The target, carbon monoxide dehydrogenase subunit G from Sulfuracidifex: MELQGEEKIKDDTKLIEFLSKKENLICCIPGVVEKDGDKFLSKTKVGFISLELKGEIKDFQVDGNKFINVIEIQGAGMEITVKTTLEVEKMILKWKVEYQAEGGLAQSFKKIIDSQAEKVAKDIINCSLQKSGALS

The starting design, an 87-residue helical minibinder: NNLEDLRIQRREIRRLRERLREIRREYRREVRRARGEEDRRRIRRRYLGRMAREANRLLRFLEQFGNEEIKMEASLTLLADVVALEQ

This is the structural model for those sequences.
Amino acid sequence: MELQGEEKIKDDTKLIEFLSKKENLICCIPGVVEKDGDKFLSKTKVGFISLELKGEIKDFQVDGNKFINVIEIQGAGMEITVKTTLEVEKMILKWKVEYQAEGGLAQSFKKIIDSQAEKVAKDIINCSLQKSGALS
Amino acid sequence: NNLEDLRIQRREIRRLRERLREIRREYRREVRRARGEEDRRRIRRRYLGRMAREANRLLRFLEQFGNEEIKMEASLTLLADVVALEQ
């Protein structure tokens, strides 16, 4: 599954500096209540249902104005792998999120996963723009 | 769609809720008898599989009606029981 978008920004340099730090990614993940290095615990709600998700950053690459990270998320009988690709250029942030769910419940939860993936991706992007000072 | 289609769909979600509760009760009995963490993981995997099969059967049945809100309700019903299974 794949999501993508573009956001206008007002400062390429500030956003590049922000995105270059792994700690800044974790700070923008919604619901993080505990963290230990690359691992974190997130508490989230889907409707009125509260659940805990364990996450781990498996890959974090910075190449100038291009960024790639891979996060594994476990919970609710599933494992979800999320790859995010970012590019900052000419006052635009281009982003792409590719995600894949595995486990016997992946098909049963497909609509929930698709809805949550879009929401979380946009939340992380907006948090990054706001905290970096690049929000236009 | 019409009122009868909605009644059918909601009745089937109620039946799913009942089946998932029974599966969860069986799970809790089995896990009390588990011998170690590997046995608990095997039991959990088995019962999550049963829940998934029940929910997927309903989700396939619901495809003929094209009601996205009802399909989401069915998925949320499953999620609630999966979360409750771990408590």

The site was largely hydrophobic: Leu105, Phe109 and Ile112 on a helical stretch of the target, Val46 and Ile49 in strands, and Ala76 in a loop, with Ser108 and Lys111 offering polar contacts. The binder met it with its second and third helices. All structures and outcomes here were computed, so experiments might tell a different story. Each mutant was made from, and compared with, the best design so far, the incumbent.

The first mutant changed binder methionine 72, which lay against target Lys111, to aspartate. The edit was predicted to be neutral for binding and was not kept. Asp72 formed a salt bridge with the lysine, perhaps offset by packing lost elsewhere on target Ser108 and Ile112.

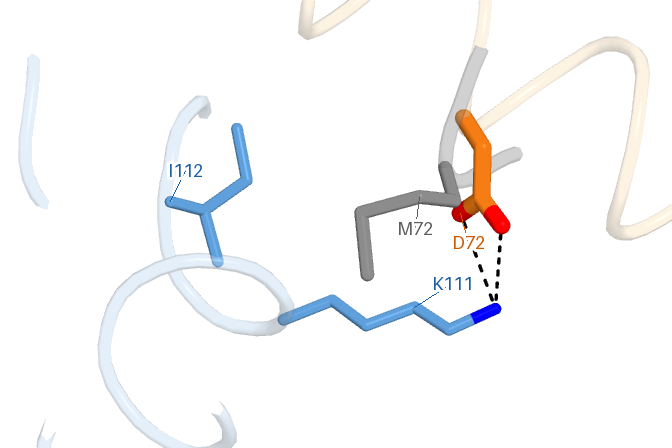
Methionine 72 to aspartate, with the old side chain gray, the new one orange, and target Lys111 and Ile112 blue. Each close-up shows one of several predicted models, with close polar atoms joined by dashes; the text counts only contacts that most of the models share.

Next came leucine 48 to tyrosine and alanine 52 to glutamine, both on the second helix and touching target Leu105. The pair made predicted binding worse. Tyr48 reached target Gly77 and Gln52 hydrogen-bonded to the backbone of target Gly104, but binder Asn56 lost its packing on target Ser108. Either larger side chain might have nudged the helix.

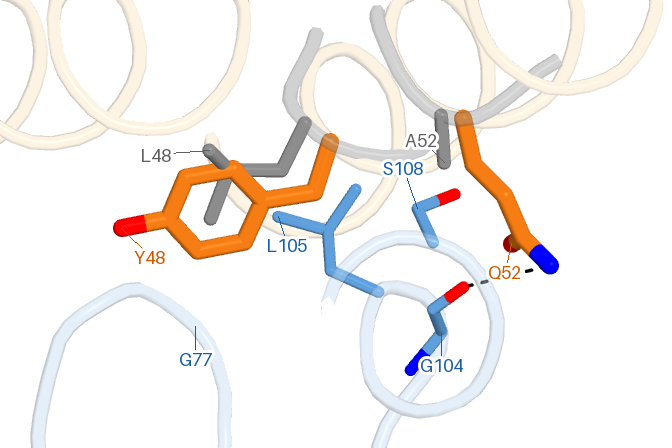
Alanine 52 to glutamine and leucine 48 to tyrosine, with target Gly77, Gly104, Leu105 and Ser108.

Leucine 48 to methionine and alanine 52 to glutamate were combined with leucine 79 to alanine, where the third helix met target Val46, Ile49, Phe109 and Ile112. Carrying these, the binder was expected to be far weaker than the incumbent. It could not be placed reliably. Shortening Leu79 plausibly left a hydrophobic cavity, though the three effects were inseparable.

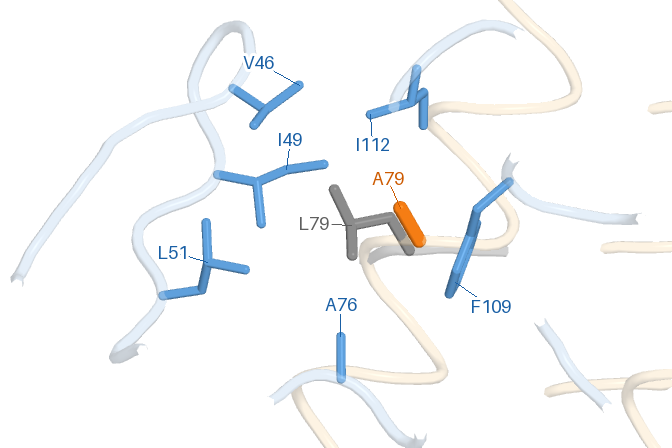
Leucine 79 to alanine, laid onto the incumbent's pose, among target Val46, Ile49, Phe109 and Ile112.

Leucine 79 to valine altered that same hydrophobic contact on its own. It greatly destabilized the modelled complex, leaving no dependable binding geometry. Valine, shorter and branched near the backbone, probably could not fill the same space.

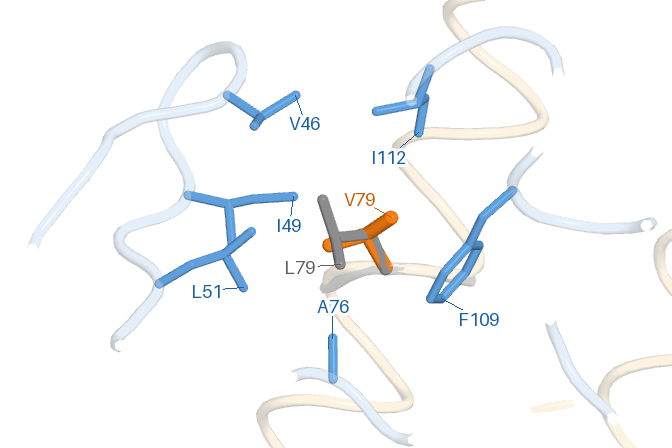
Leucine 79 to valine, among target Val46, Ile49, Phe109 and Ile112.

Another mutant paired alanine 55 to tyrosine with serine 75 to valine. Ala55 had no steady partner, while Ser75 touched target Ile112 and hydrogen-bonded to the backbone of target Ser108. The computed binding outlook was strongly negative. With the placement uncertain, no contacts could explain why.

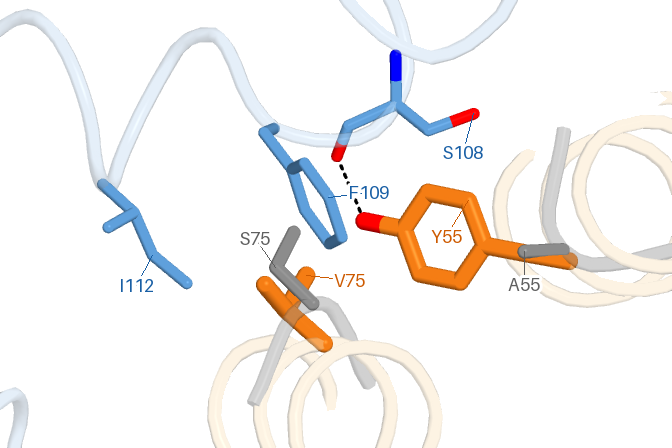
Serine 75 to valine and alanine 55 to tyrosine, near target Ser108, Phe109 and Ile112.

Arginine 44 to methionine, leucine 76 to tyrosine and alanine 80 to proline came together. Arg44 had grazed target Gly77, Leu76 had touched target Ile49 and Ile112, and Ala80 had shared Ile49. The set was predicted to be unfavorable for binding. Met44 made no steady contact, Tyr76 traded target Ile49 for Val46, and Pro80 kept its partner. Despite new contacts elsewhere, binder Leu48 and Leu78 left target Leu105, possibly because proline distorted the third helix.

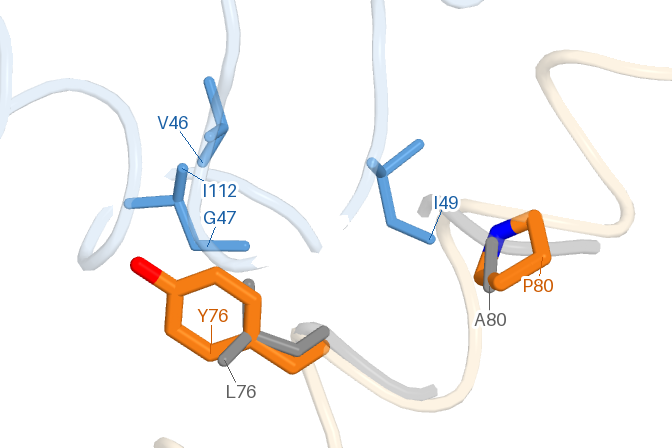
Leucine 76 to tyrosine and alanine 80 to proline, with target Val46, Ile49 and Ile112.

Leucine 48 to tyrosine, beside target Leu105, was then paired with leucine 78 to phenylalanine, where the old side chain touched target Leu105, Ser108 and Phe109. This mutant was modelled to bind worse. Both rings kept those partners and Tyr48 added target Gly77, but binder Ser75 lost its hydrogen bond, suggesting that extra bulk had shifted the fit.

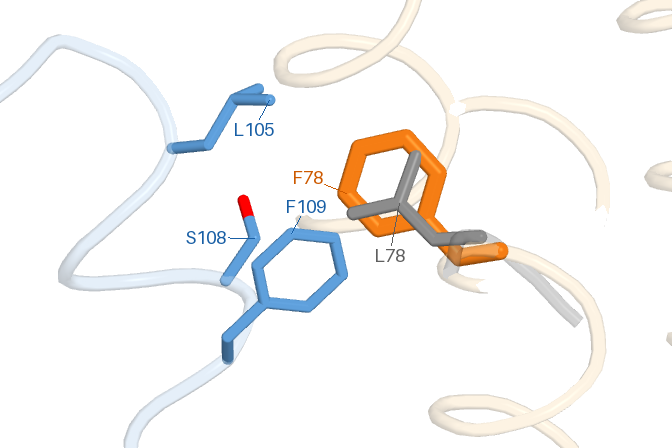
Leucine 78 to phenylalanine, against target Leu105, Ser108 and Phe109.

The next mutant changed leucine 79, seated among target Val46, Ile49, Phe109 and Ile112, to tryptophan. Carrying it, the binder was expected to be far weaker than the incumbent, and it had no reliable placement. Since smaller residues had also fared badly, the pocket seemed sized for leucine.

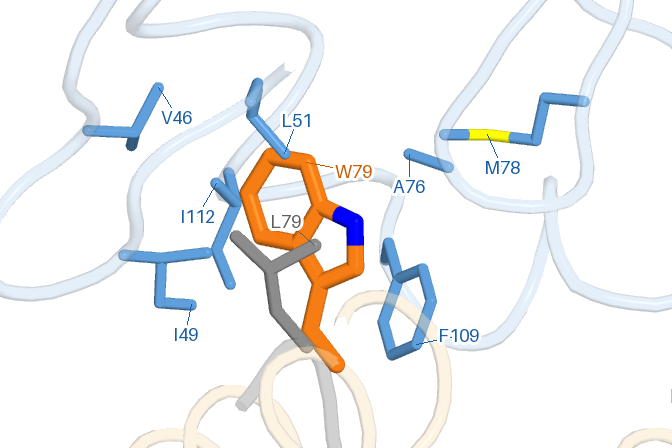
Leucine 79 to tryptophan, among target Val46, Ile49, Phe109 and Ile112.

Leucine 48 to tyrosine was then tried alone at its contact with target Leu105. It left the modelled complex about as stable as before, and the starting design remained the incumbent. Tyr48 again reached target Gly77, while binder Lys71 came near the like-charged target Lys111. The tie pointed to binder Gln52 and Phe78 as the likely liabilities in the earlier pairs.

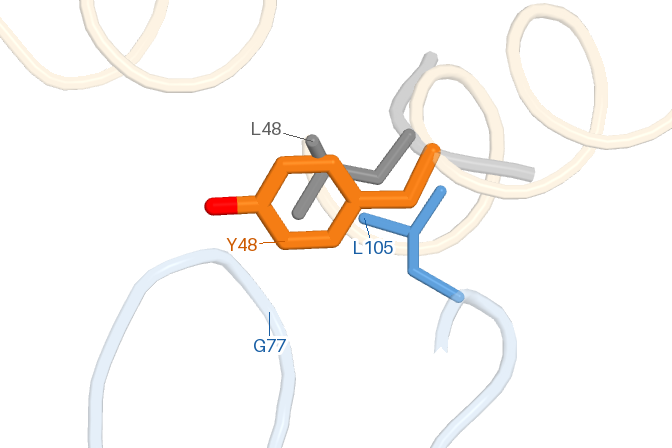
Leucine 48 to tyrosine, beside target Gly77 and Leu105.

Alanine 52 to glutamate and glutamate 68 to arginine altered, respectively, a contact with target Leu105 and a salt bridge to target Lys111. The predicted outlook was strongly negative. No trustworthy arrangement emerged, but arginine facing lysine, or a carboxylate against leucine, could each have been costly.

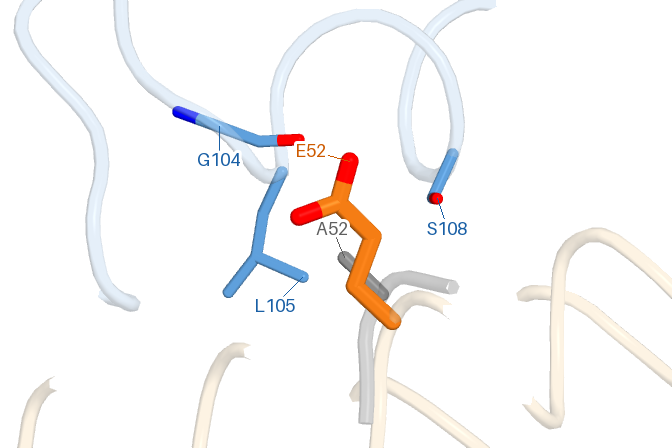
Alanine 52 to glutamate, near target Gly104, Leu105 and Ser108.

Methionine 72 to aspartate was next joined by serine 75 to valine, changing the contacts with target Lys111 and with target Ser108 and Ile112. The pair was predicted to favor binding and became the incumbent. Asp72 formed its salt bridge, Val75 nestled against target Phe109 and Ile112, and binder Glu86 reached the target loop at Ala76 and Gly77. Since Asp72 alone had been neutral, valine's hydrophobic packing probably made the difference, at least in its company.

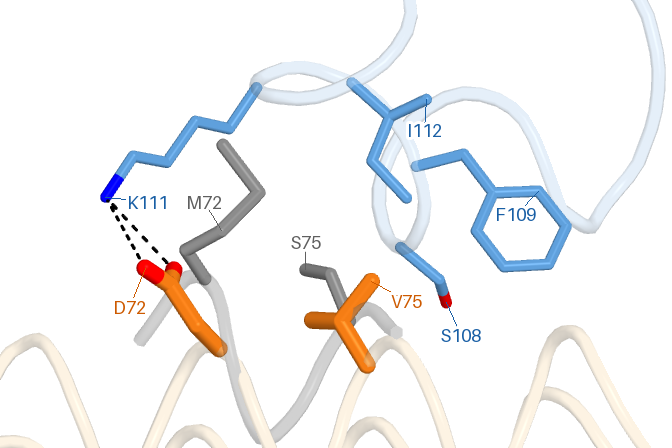
Serine 75 to valine and methionine 72 to aspartate, with target Ser108, Phe109, Lys111 and Ile112.

Leucine 48 to tyrosine and alanine 52 to glutamine returned on this background, where both old residues touched target Leu105, along with target Gly77 and Gly104 respectively. They made predicted binding worse. Gln52 kept alanine's partners but Tyr48 lost the leucine, perhaps crowded off by the glutamine.

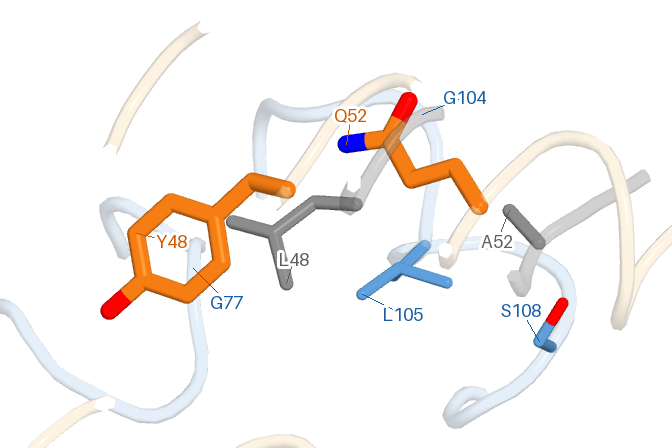
Alanine 52 to glutamine and leucine 48 to tyrosine, with target Gly77, Gly104, Leu105 and Ser108.

Arginine 7 to glutamate and isoleucine 13 to leucine, in the first helix, accompanied alanine 55 to tyrosine. None of the old residues steadily touched the target. Carrying all three, the binder was expected to be stronger, and it became the incumbent. Only Tyr55 made contact, on target Ser108, which lost a hydrogen bond from binder Asn56. The ring may have helped, but its share was not isolated.

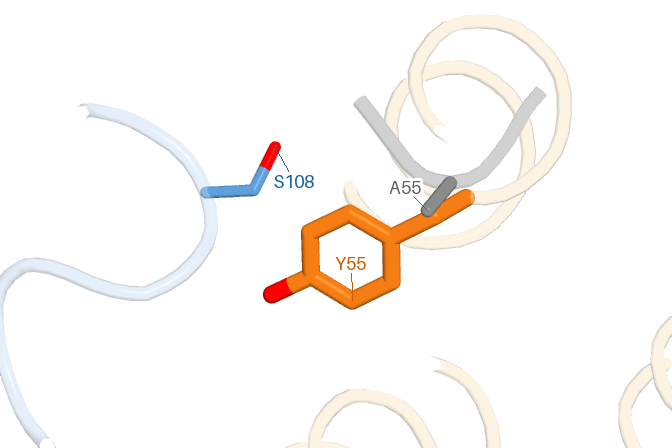
Alanine 55 to tyrosine, beside target Ser108.

Leucine 48, now touching only target Leu105, was again changed to tyrosine. This stabilized the modelled complex and was kept. Tyr48 spanned target Gly77 and Leu105, just as when it had tied, so its benefit apparently depended on the intervening edits.

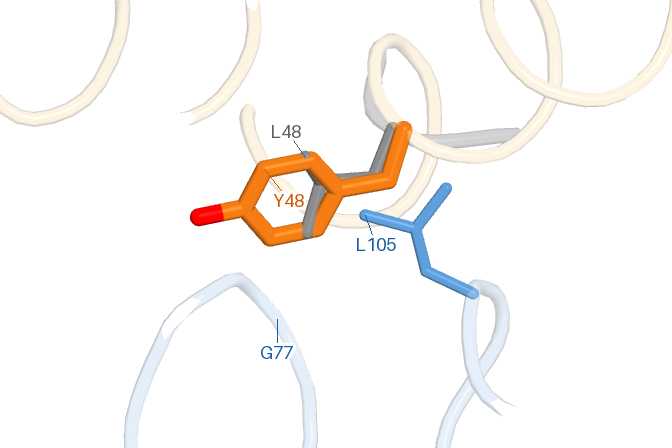
Leucine 48 to tyrosine, with target Gly77 and Leu105.

The next mutant took that tyrosine 48 to asparagine, aspartate 39 to glutamate and aspartate 81 to asparagine. Neither aspartate had a steady target partner. The computed outlook was positive, and all three were carried forward. Asn48 touched only target Leu105 and the other two still made no steady contact, so the contacts did not explain the gain.

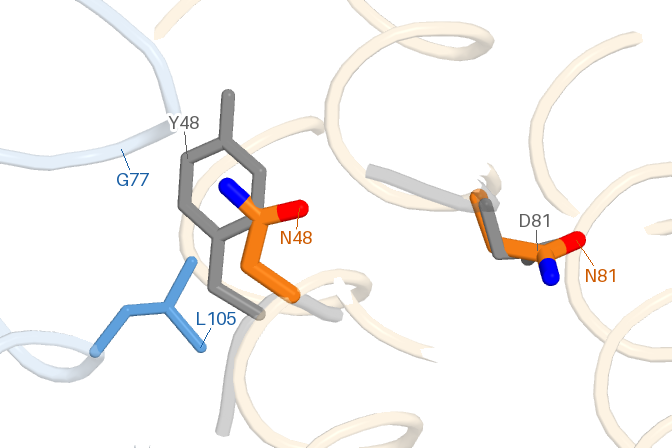
Tyrosine 48 to asparagine and aspartate 81 to asparagine, with target Gly77 and Leu105.

Leucine 78, by now resting on target Phe109 alone, was changed to tyrosine. This was predicted to be highly unfavorable, and the binder's position became uncertain. As with phenylalanine, the ring was probably too bulky.

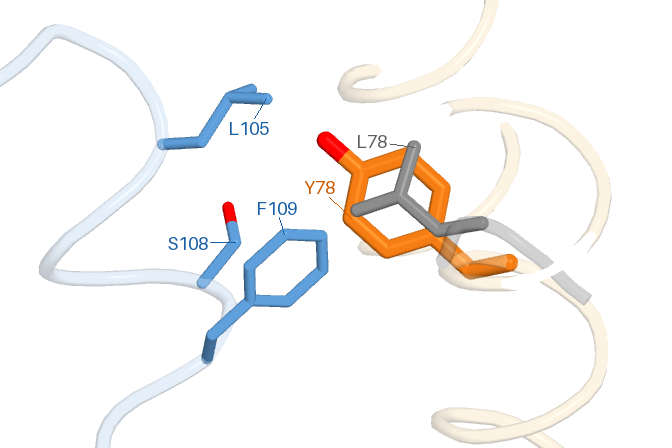
Leucine 78 to tyrosine, near target Leu105, Ser108 and Phe109.

Valine 82 to leucine lengthened a side chain lying against target Ala76, Leu105 and Phe109. It made modelled binding far worse. Leu82 lost target Ala76, binder Asn48 left target Leu105, and binder Glu86 lost its hydrogen bond to target Gly77, as though the helix had been levered off the loop.

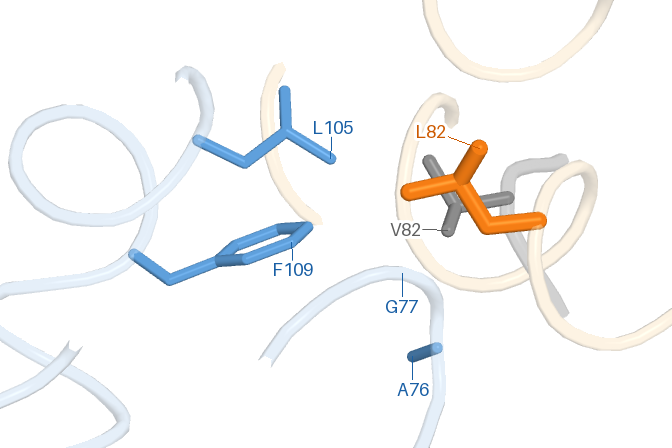
Valine 82 to leucine, among target Ala76, Gly77, Leu105 and Phe109.

The best design therefore carried Glu7, Leu13, Glu39, Asn48, Tyr55, Asp72, Val75 and Asn81. Its interface was confidently modelled, and it was predicted to bind far better than the start.

Its sequence: NNLEDLEIQRRELRRLRERLREIRREYRREVRRARGEEERRRIRRRYNGRMAREYNRLLRFLEQFGNEEIKDEAVLTLLANVVALEQ

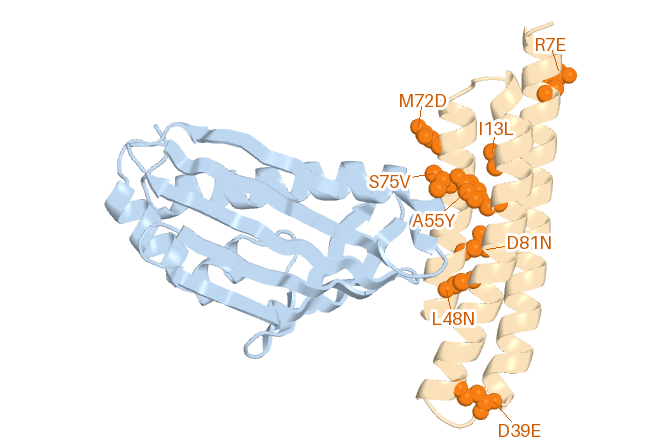
The final complex, with the target pale blue, the binder pale orange and side chains that differ from the start as orange spheres.

The predictions favored a third helix presenting closely fitted aliphatic side chains: Leu79 among target Val46, Ile49 and Phe109, with Val75, Leu78 and Val82 around that phenylalanine, and Leu76, Ala80 and Val83 over target Ile49. Acidic residues flanked this patch, binder Glu68 and Asp72 pairing with target Lys111, and binder Glu86 hydrogen-bonding to the backbone of target Ala76 and Gly77. On the second helix, position 48 accepted varied residues, Tyr55 suited one combination but not another, and position 52 seemed best left small. The predictions argued against resizing binder Leu79, aromatic rings at 78 and lengthening Val82, and, less certainly because other edits came with them, against a positive charge at 68 or proline at 80.